# Substitutions in a minibinder against a YaeF/Yiix amidase

The target is a permuted papain-like amidase of the YaeF/Yiix C92 family, from Bacillales.

Target sequence: MRKNLTQKTTRDRYIYVLLSDTGTLFSKLIKGFTAAPYNHASLVLDADMNEIYSFGRKQANNPLDAGFVREDVYEGTYSHFPNTRCLLLRYEVTPEERKALKAVIGRFDCNKEHYSYNLVGLVGVLLNRDLKIKNSYFCSQFVAEALREGGINVWDRPSSLVTPNDFLKNNKFKAVYEGYLYDYPKLDASRIHYANRYQTRTEALNVN

Starting binder sequence: MTKKEKLDKAIEILKELAKKVQGLSPEEFDEIIDEEKEPVSEDRLLRALLFYVVAFGTEEDQEIYKDYAN

Predicted structure:
Amino acid sequence: MRKNLTQKTTRDRYIYVLLSDTGTLFSKLIKGFTAAPYNHASLVLDADMNEIYSFGRKQANNPLDAGFVREDVYEGTYSHFPNTRCLLLRYEVTPEERKALKAVIGRFDCNKEHYSYNLVGLVGVLLNRDLKIKNSYFCSQFVAEALREGGINVWDRPSSLVTPNDFLKNNKFKAVYEGYLYDYPKLDASRIHYANRYQTRTEALNVN
Amino acid sequence: MTKKEKLDKAIEILKELAKKVQGLSPEEFDEIIDEEKEPVSEDRLLRALLFYVVAFGTEEDQEIYKDYAN
């Protein structure tokens, strides 16, 4: 009894931010340009990555259908990118903050038909400009805004000026995993698509 | 293609995407861009636009980048 309560309290003490890069040729070329290793950010409510939320494409093959999405590493967009690299960041929360954050995500989900992906705002943030556009979020903007609305204030600037790299650079977030997404040990191996299960990493390709 | 022609094409691609994905009319798009007060070099703007196109990580993004990268 006491041991189980302690384990539940420990699991409820954290939320996560997943930073990712699908590893496409263009991502690699642009990454050298911006010096940022990750180009996507998602809010994750559990260490097993079963509750992942962001703004992005709802289908892997239709980039025009974008908005608020619950991401699924097994059958969602990520499953089409077996070489996805990621960094899982952990943030300690109170039970009250966790509950508030879940309520915020619920409101985004209930109103998802009123939101769009913030393409123009993303260009603005790359130019360090806050182009104010209502009811539109890009990935890191959403994560930062959800945290702020949940009472977790990490930055003093608007959420619309937060990039994925800003999470990486912030010492309030602690890295708990970095590597290939499909090598993450807490994923359910039986649900990983076979093409994603046998990814090979080699130090020789990275050291060149 | 000249650099100006590549930039103009990238801007038109973003404007059309903003209409389809965000529901921004071409007029709303132009108003947002015209309110920018500080100059941005054409190189930086082009790079920001290409970065966005590639940030979603699709094979179509690779094809678009080839058109703009020379």
């Amino acid at each position: 009894m006491r041991k189980n309560l302690t384990q539940k309290t420990t699991r409820d003490r954290y939320i996560y931010v997943l930073l990712s890069d699908t590893g496409t040729l263009f991502s690699k070329l642009i990454k050298g340009f911006t010096a940022a290793p990750y180009n996507h950010a998602s809010l994750v409510l559990d260490a097993d990555m079963n509750e992942i939320y962001s703004f992005g494409r709802k289908q892997a093959n239709n980039p025009l259908d974008a908005g608020f999405v619950r991401e699924d590493v097994y059958e969602g967009t990520y499953s089409h990118f077996p070489n996805t690299r990621c960094l899982l960041l952990r943030y300690e929360v109170t039970p009250e903050e966790r509950k508030a954050l879940k309520a915020v995500i619920g409101r985004f989900d209930c109103n998802k038909e009123h939101y769009s992906y913030n393409l123009v705002g993303l260009v603005g943030v790359l130019l360090n400009r806050d182009l104010k556009i209502k009811n539109s979020y890009f990935c890191s903007q959403f994560v930062a805004e959800a945290l702020r609305e949940g009472g977790i204030n990490v930055w003093d600037r608007p959420s619309s000026l937060v990039t994925p790299n800003d999470f990486l650079k912030n010492n309030k977030f602690k890295a708990v995993y970095e590597g290939y997404l499909y090598d993450y040990p807490k994923l359910d191996a039986s649900r990983i698509h076979y093409a994603n299960r046998y990814q090979t990493r080699t130090e020789a390709l990275n050291v060149n | 293609m000249t650099k100006k022609e590549k930039l103009d094409k990238a801007i038109e691609i973003l404007k059309e995407l903003a209409k389809k994905v965000q529901g921004l009319s071409p007029e709303e798009f132009d108003e947002i861009i015209d309110e920018e007060k500080e100059p941005v070099s054409e190189d930086r703007l082009l790079r920001a636009l290409l970065f966005y196109v590639v940030a979603f990580g699709t094979e179509e993004d690779q094809e678009i980048y080839k058109d703009y990268a020379n």

None of these binders has been made or assayed, so all structures and effects on binding are computed predictions.

## 1. L17→N/L50→A

Two binder leucines are replaced, in helices 1 and 3. Their contacts are unknown, because the starting design cannot be placed reliably on the target. The variant scores far above the start and becomes the baseline. N17 rests against target L64, while A50 has no consistent partner. Removing hydrophobic bulk may let the helices settle against the target, but either substitution could be responsible.

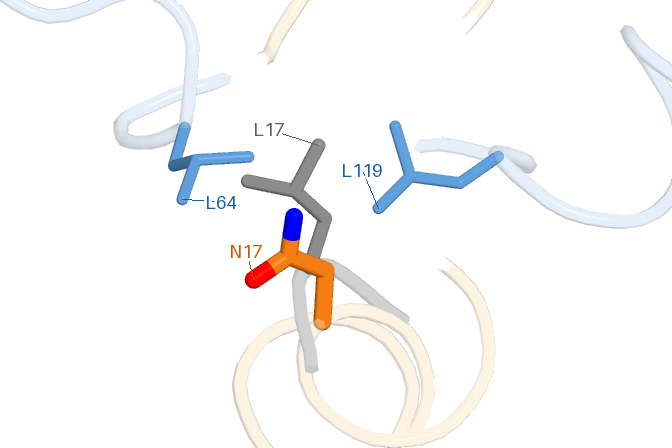
L17→N near target L64 and L119, with the old side chain gray, the new one orange and target residues blue. These views use one predicted model apiece and draw its polar contacts as dashes; the text counts only contacts that most of the models share.

## 2. Q22→N/F29→Y

Binder Q22, in helix 1, hydrogen-bonds to target N118 and S136 and to the backbone of L119 and V120. Binder F29, in helix 2, also meets V120. Predicted affinity is much lower, and the baseline stands. N22 keeps a bond to target S136 but otherwise turns to S116, the Y117 backbone and I133, while Y29 only grazes V120. Asparagine, one methylene shorter, probably cannot span glutamine's network, though the added hydroxyl of Y29 may also matter.

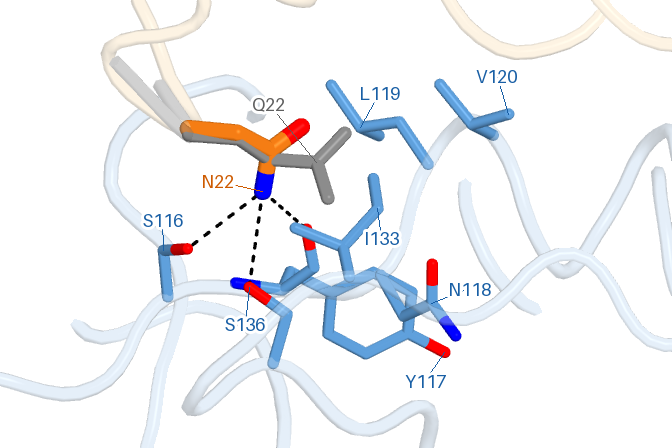
Q22→N among target S116, Y117, N118 and S136.

## 3. N17→I/A55→L

Binder N17 touches L64 in a target loop, and binder A55, in helix 3, touches F26 in a target helix. The design scores far below the baseline and has no dependable placement. Leucine may crowd F26. A large hydrophobic residue may also be unsuitable at position 17, which would fit the starting design's leucine there.

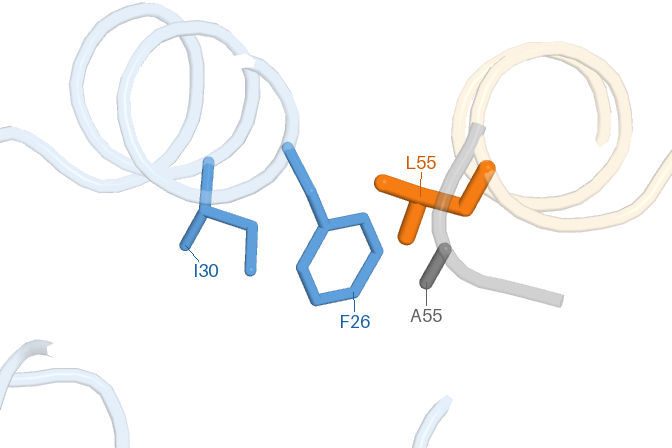
A55→L beside target F26 and I30.

## 4. Q22→Y/Y52→V

This pair replaces the binder's hydrogen-bonding glutamine and a helix 3 tyrosine that lies against target L119 and V123. It is predicted to diminish binding greatly, and no reliable complex emerges. Tyrosine is unlikely to reproduce the amide's bonds, and valine offers less hydrophobic surface than the ring it replaces.

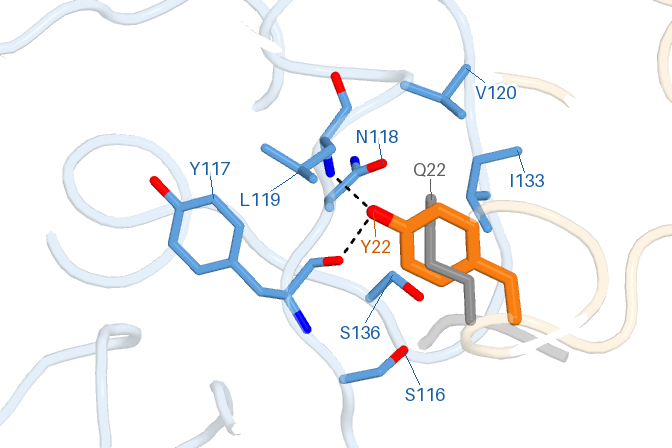
Q22→Y with target N118, L119, V120 and S136.

## 5. I32→M/V54→L

In the baseline, binder I32 in helix 2 contacts target L131, and binder V54 in helix 3 contacts target F26 and L29. The variant scores far below it, and its position on the target is uncertain. Both substitutions preserve hydrophobicity but remove β-branching, so shape may matter, although no contacts are available to explain the loss.

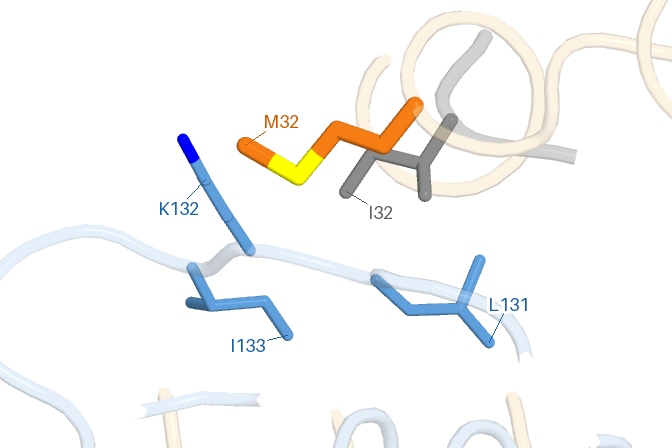
I32→M near target L131, K132 and I133.

## 6. F51→A/F56→V

Both phenylalanines belong to binder helix 3. F51 lies against target I30, F33 and L126, and F56 against target P63, L64, Y117, L119 and L122. With the smaller residues, predicted affinity is far lower and the binder lacks a well-defined placement. Alanine and valine probably leave these broad hydrophobic patches underfilled.

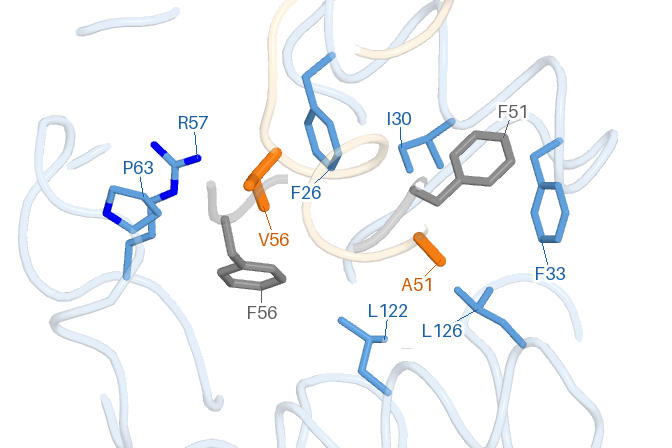
F51→A/F56→V, overlaid on the baseline pose, with target I30, F33, P63, L122 and L126.

## 7. R44→I/R47→F

In binder helix 3, R44 touches target L127 and sits near the like charge of R129, while R47 leans on target F33. The design scores far below the baseline. F47 still meets F33, but I44 scarcely reaches L127. Any relief of charge repulsion is apparently outweighed, perhaps by the loss of a long side chain at position 44 or a polar one at 47.

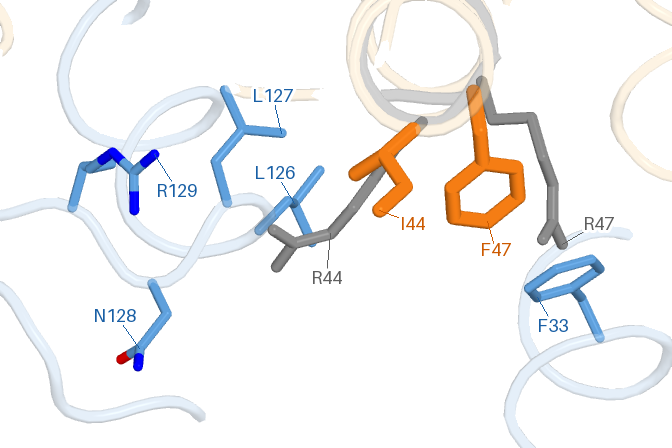
R44→I/R47→F with target F33, L127 and R129.

## 8. Q22→F/R44→E

Binder Q22, bonded to target N118, S136 and the nearby backbone, becomes aromatic, while binder R44, beside target L127 and R129, reverses its charge. Together they are predicted to diminish binding sharply, leaving no trustworthy pose. Glutamate could in principle attract R129, but phenylalanine cannot supply the glutamine side chain's hydrogen bonds, a plausible cause of the loss.

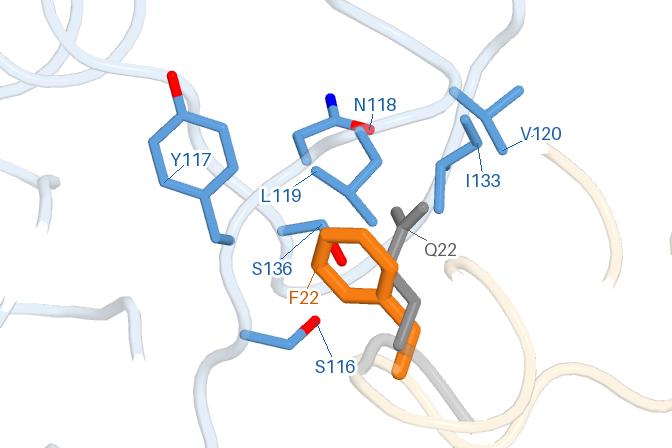
Q22→F, overlaid on the baseline pose, with target N118, L119, V120 and S136.

## 9. L14→I/V21→T

Along binder helix 1, L14 contacts target L119, V120 and V123, and V21 contacts target L64 and L119. Predicted affinity is much lower than the baseline's. I14 retains only V123, and T21 merely brushes target S116 and L119. Binder Q22 also loses its packing against L119, as does F56 against L64. Modest changes in branching and polarity seem to loosen the surrounding interface.

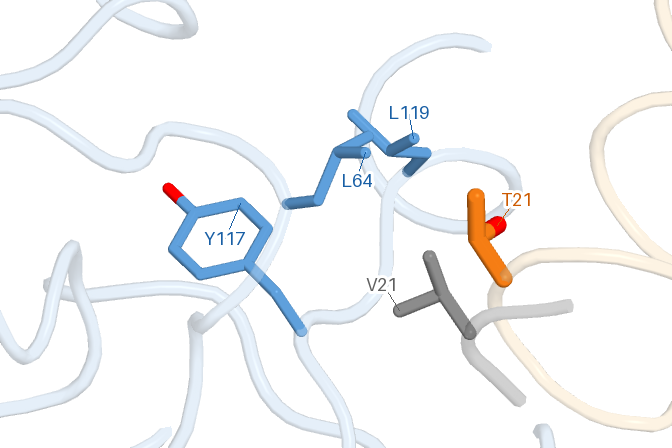
V21→T beside target L64, Y117 and L119.

## 10. L14→F/F29→G

Binder L14 and F29 both touch target V120, with L14 also reaching L119 and V123. This design scores far below the baseline. F14 loses L119, and G29 makes no lasting contact. Binder L24 and I32 gain contact with V120, but N17 and V21 part from target L64, and Q22 from target Y117. The redistributed bulk may shift helix 1 away from these loop residues.

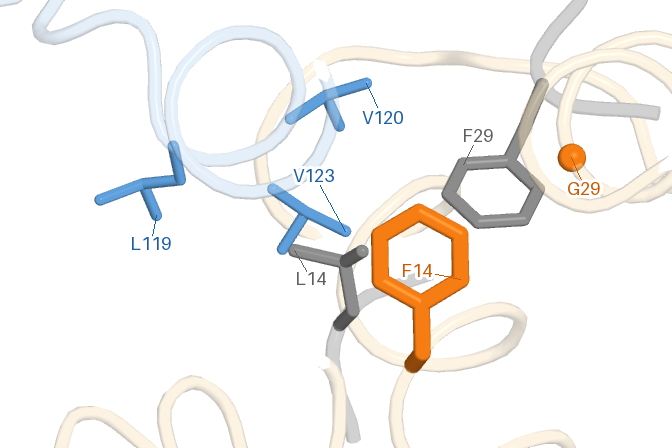
L14→F/F29→G with target L119, V120 and V123.

## 11. E36→L/P39→D

Both positions lie in binder helix 2 and engage target R129, E36 through a salt bridge and P39 through a backbone hydrogen bond. The pair is predicted to boost binding, and joins N17 and A50 in the new baseline.

D39 now provides the salt bridge, while L36 nestles against target L127, R129 and L131. Moving the acid appears to keep the arginine paired while freeing position 36 to cover the neighboring leucines, though neither substitution is assessed alone. Elsewhere, binder A50 and V54 gain target F33, and F51 gains target T34, whereas binder L14 and V54 lose target V123 and F26, respectively.

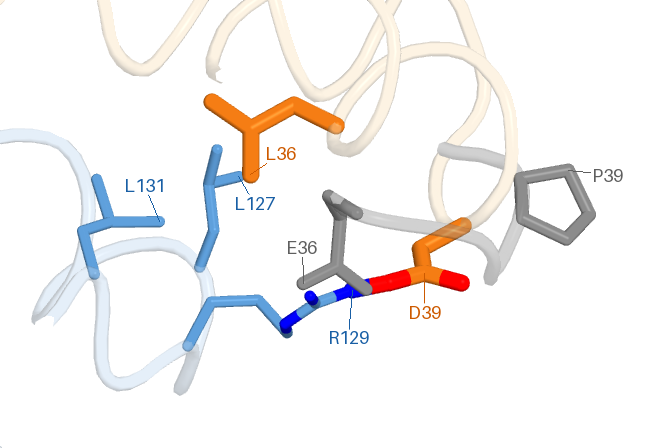
E36→L/P39→D with target L127, R129 and L131, the previous binder overlaid on the new pose.

## 12. V21→Q/F51→Q

Glutamine replaces binder V21, which touches target L64 and L119, and binder F51, which touches target I30, F33, T34, L122 and L126. The variant scores below the new baseline. Q21 keeps L119 and hydrogen-bonds to the target backbone at L64 and A66, but Q51 retains only L126. The new bonds probably do not repay the lost aromatic packing.

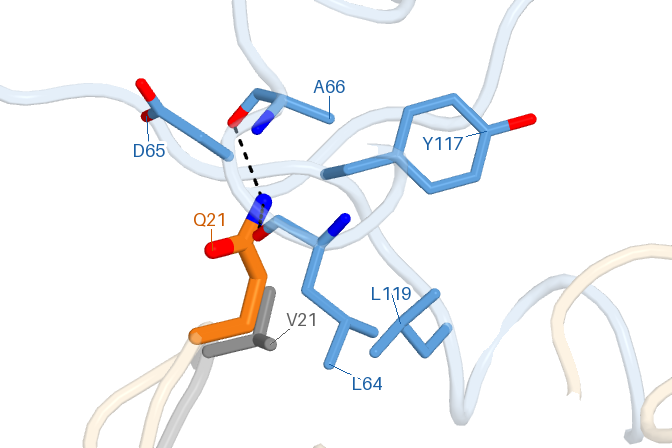
V21→Q near target L64, A66 and L119.

## 13. Q22→M/V54→W

Binder Q22 holds its hydrogen bonds around target N118 and S136, and binder V54 now rests on target L29 and F33. Replacing them gives lower predicted affinity. M22 fits against target N118, L119, V120 and I133 without hydrogen bonds, and W54 keeps only L29. Binder A50, F51 and A69 also lose contacts along target G32 to T34. Methionine seems to fill the site without satisfying its polar groups, and tryptophan may displace its neighbors.

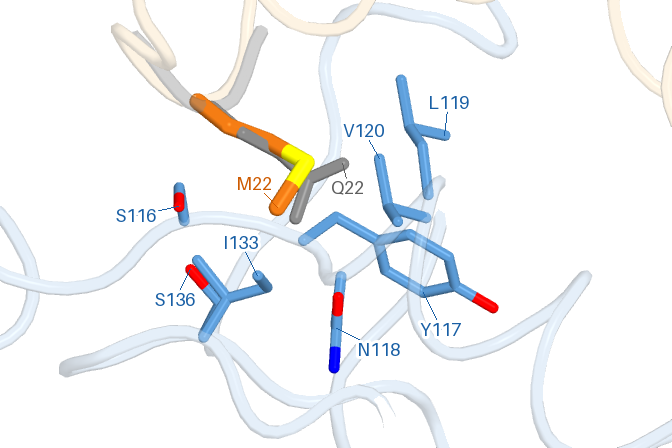
Q22→M among target N118, L119, V120, I133 and S136.

## 14. R44→K/F51→E

Binder R44 touches target L127, while binder F51 bridges the target helices carrying F33 and L126. The design scores below the baseline. K44 preserves the L127 contact, but E51 reaches only L126, and binder A50 and V54 lose F33. Position 51 is the likelier cause, since a carboxylate suits this hydrophobic patch poorly and glutamine there sheds the same contacts.

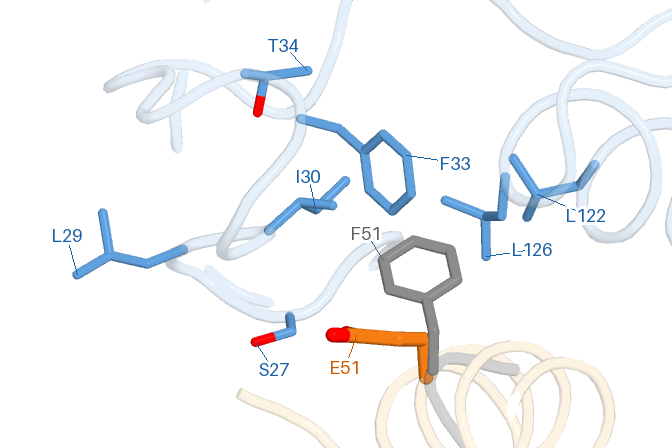
F51→E with target I30, F33, T34, L122 and L126.

## 15. Q22→R/D39→S

These substitutions replace the binder amide bonded to target N118 and S136 and the binder acid paired with target R129. Predicted affinity is far lower, no reliable pose is found, and the baseline is kept. Serine cannot form the salt bridge, and arginine probably cannot match glutamine's hydrogen-bonding geometry.

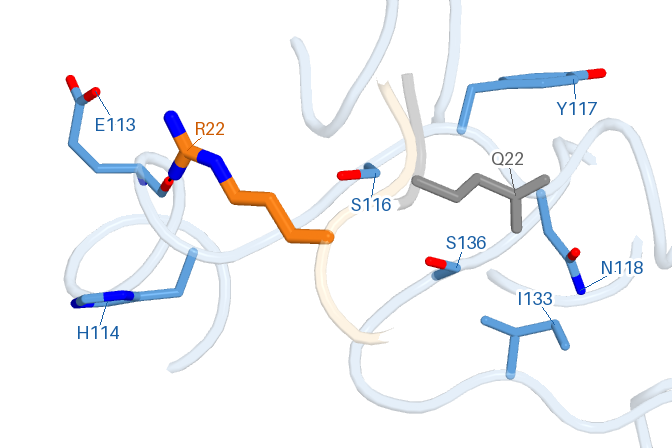
Q22→R near target S116, Y117, N118 and S136.

## The best design and what the predictions favor

Design 11, carrying L17→N/E36→L/P39→D/L50→A, ranks highest. It scores far above the start, and its interface is predicted with confidence.

Final binder sequence: MTKKEKLDKAIEILKENAKKVQGLSPEEFDEIIDELKEDVSEDRLLRALAFYVVAFGTEEDQEIYKDYAN

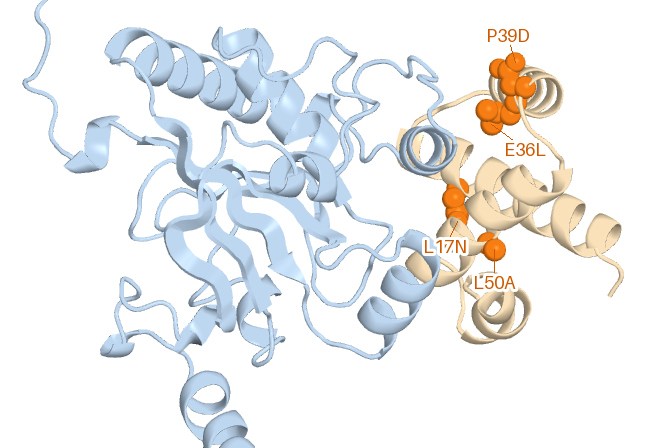
The whole final complex, with the target pale blue, the binder pale orange and side chains that differ from the start as orange spheres.

The predictions favor a largely hydrophobic interface with precisely placed polar anchors. Because substitutions come in pairs, preferences at single positions remain inferences.

In binder helix 3, aromatic F51 bridges two target helices, Y52 covers target L119 and V123, and F56 fills the patch around target L64 and Y117. Compact A50, V54 and A55 suit the target's F26 to F33 face, and long R44 reaches target L127. In helix 1, glutamine is favored at position 22, bonding to target N118, S136 and the L119 and V120 backbone, alongside aliphatic L14 and V21 and polar N17. In helix 2, hydrophobic F29, I32 and L36 cover target V120, L127 and L131, while acidic D39 pairs with target R129.

The predictions disfavor designs that replace binder Q22, make position 51 small or polar, or enlarge positions 54 and 55. Even conservative exchanges among the binder's aliphatic contact residues accompany much lower predicted affinity, suggesting that this target calls for matching shape as well as hydrophobicity.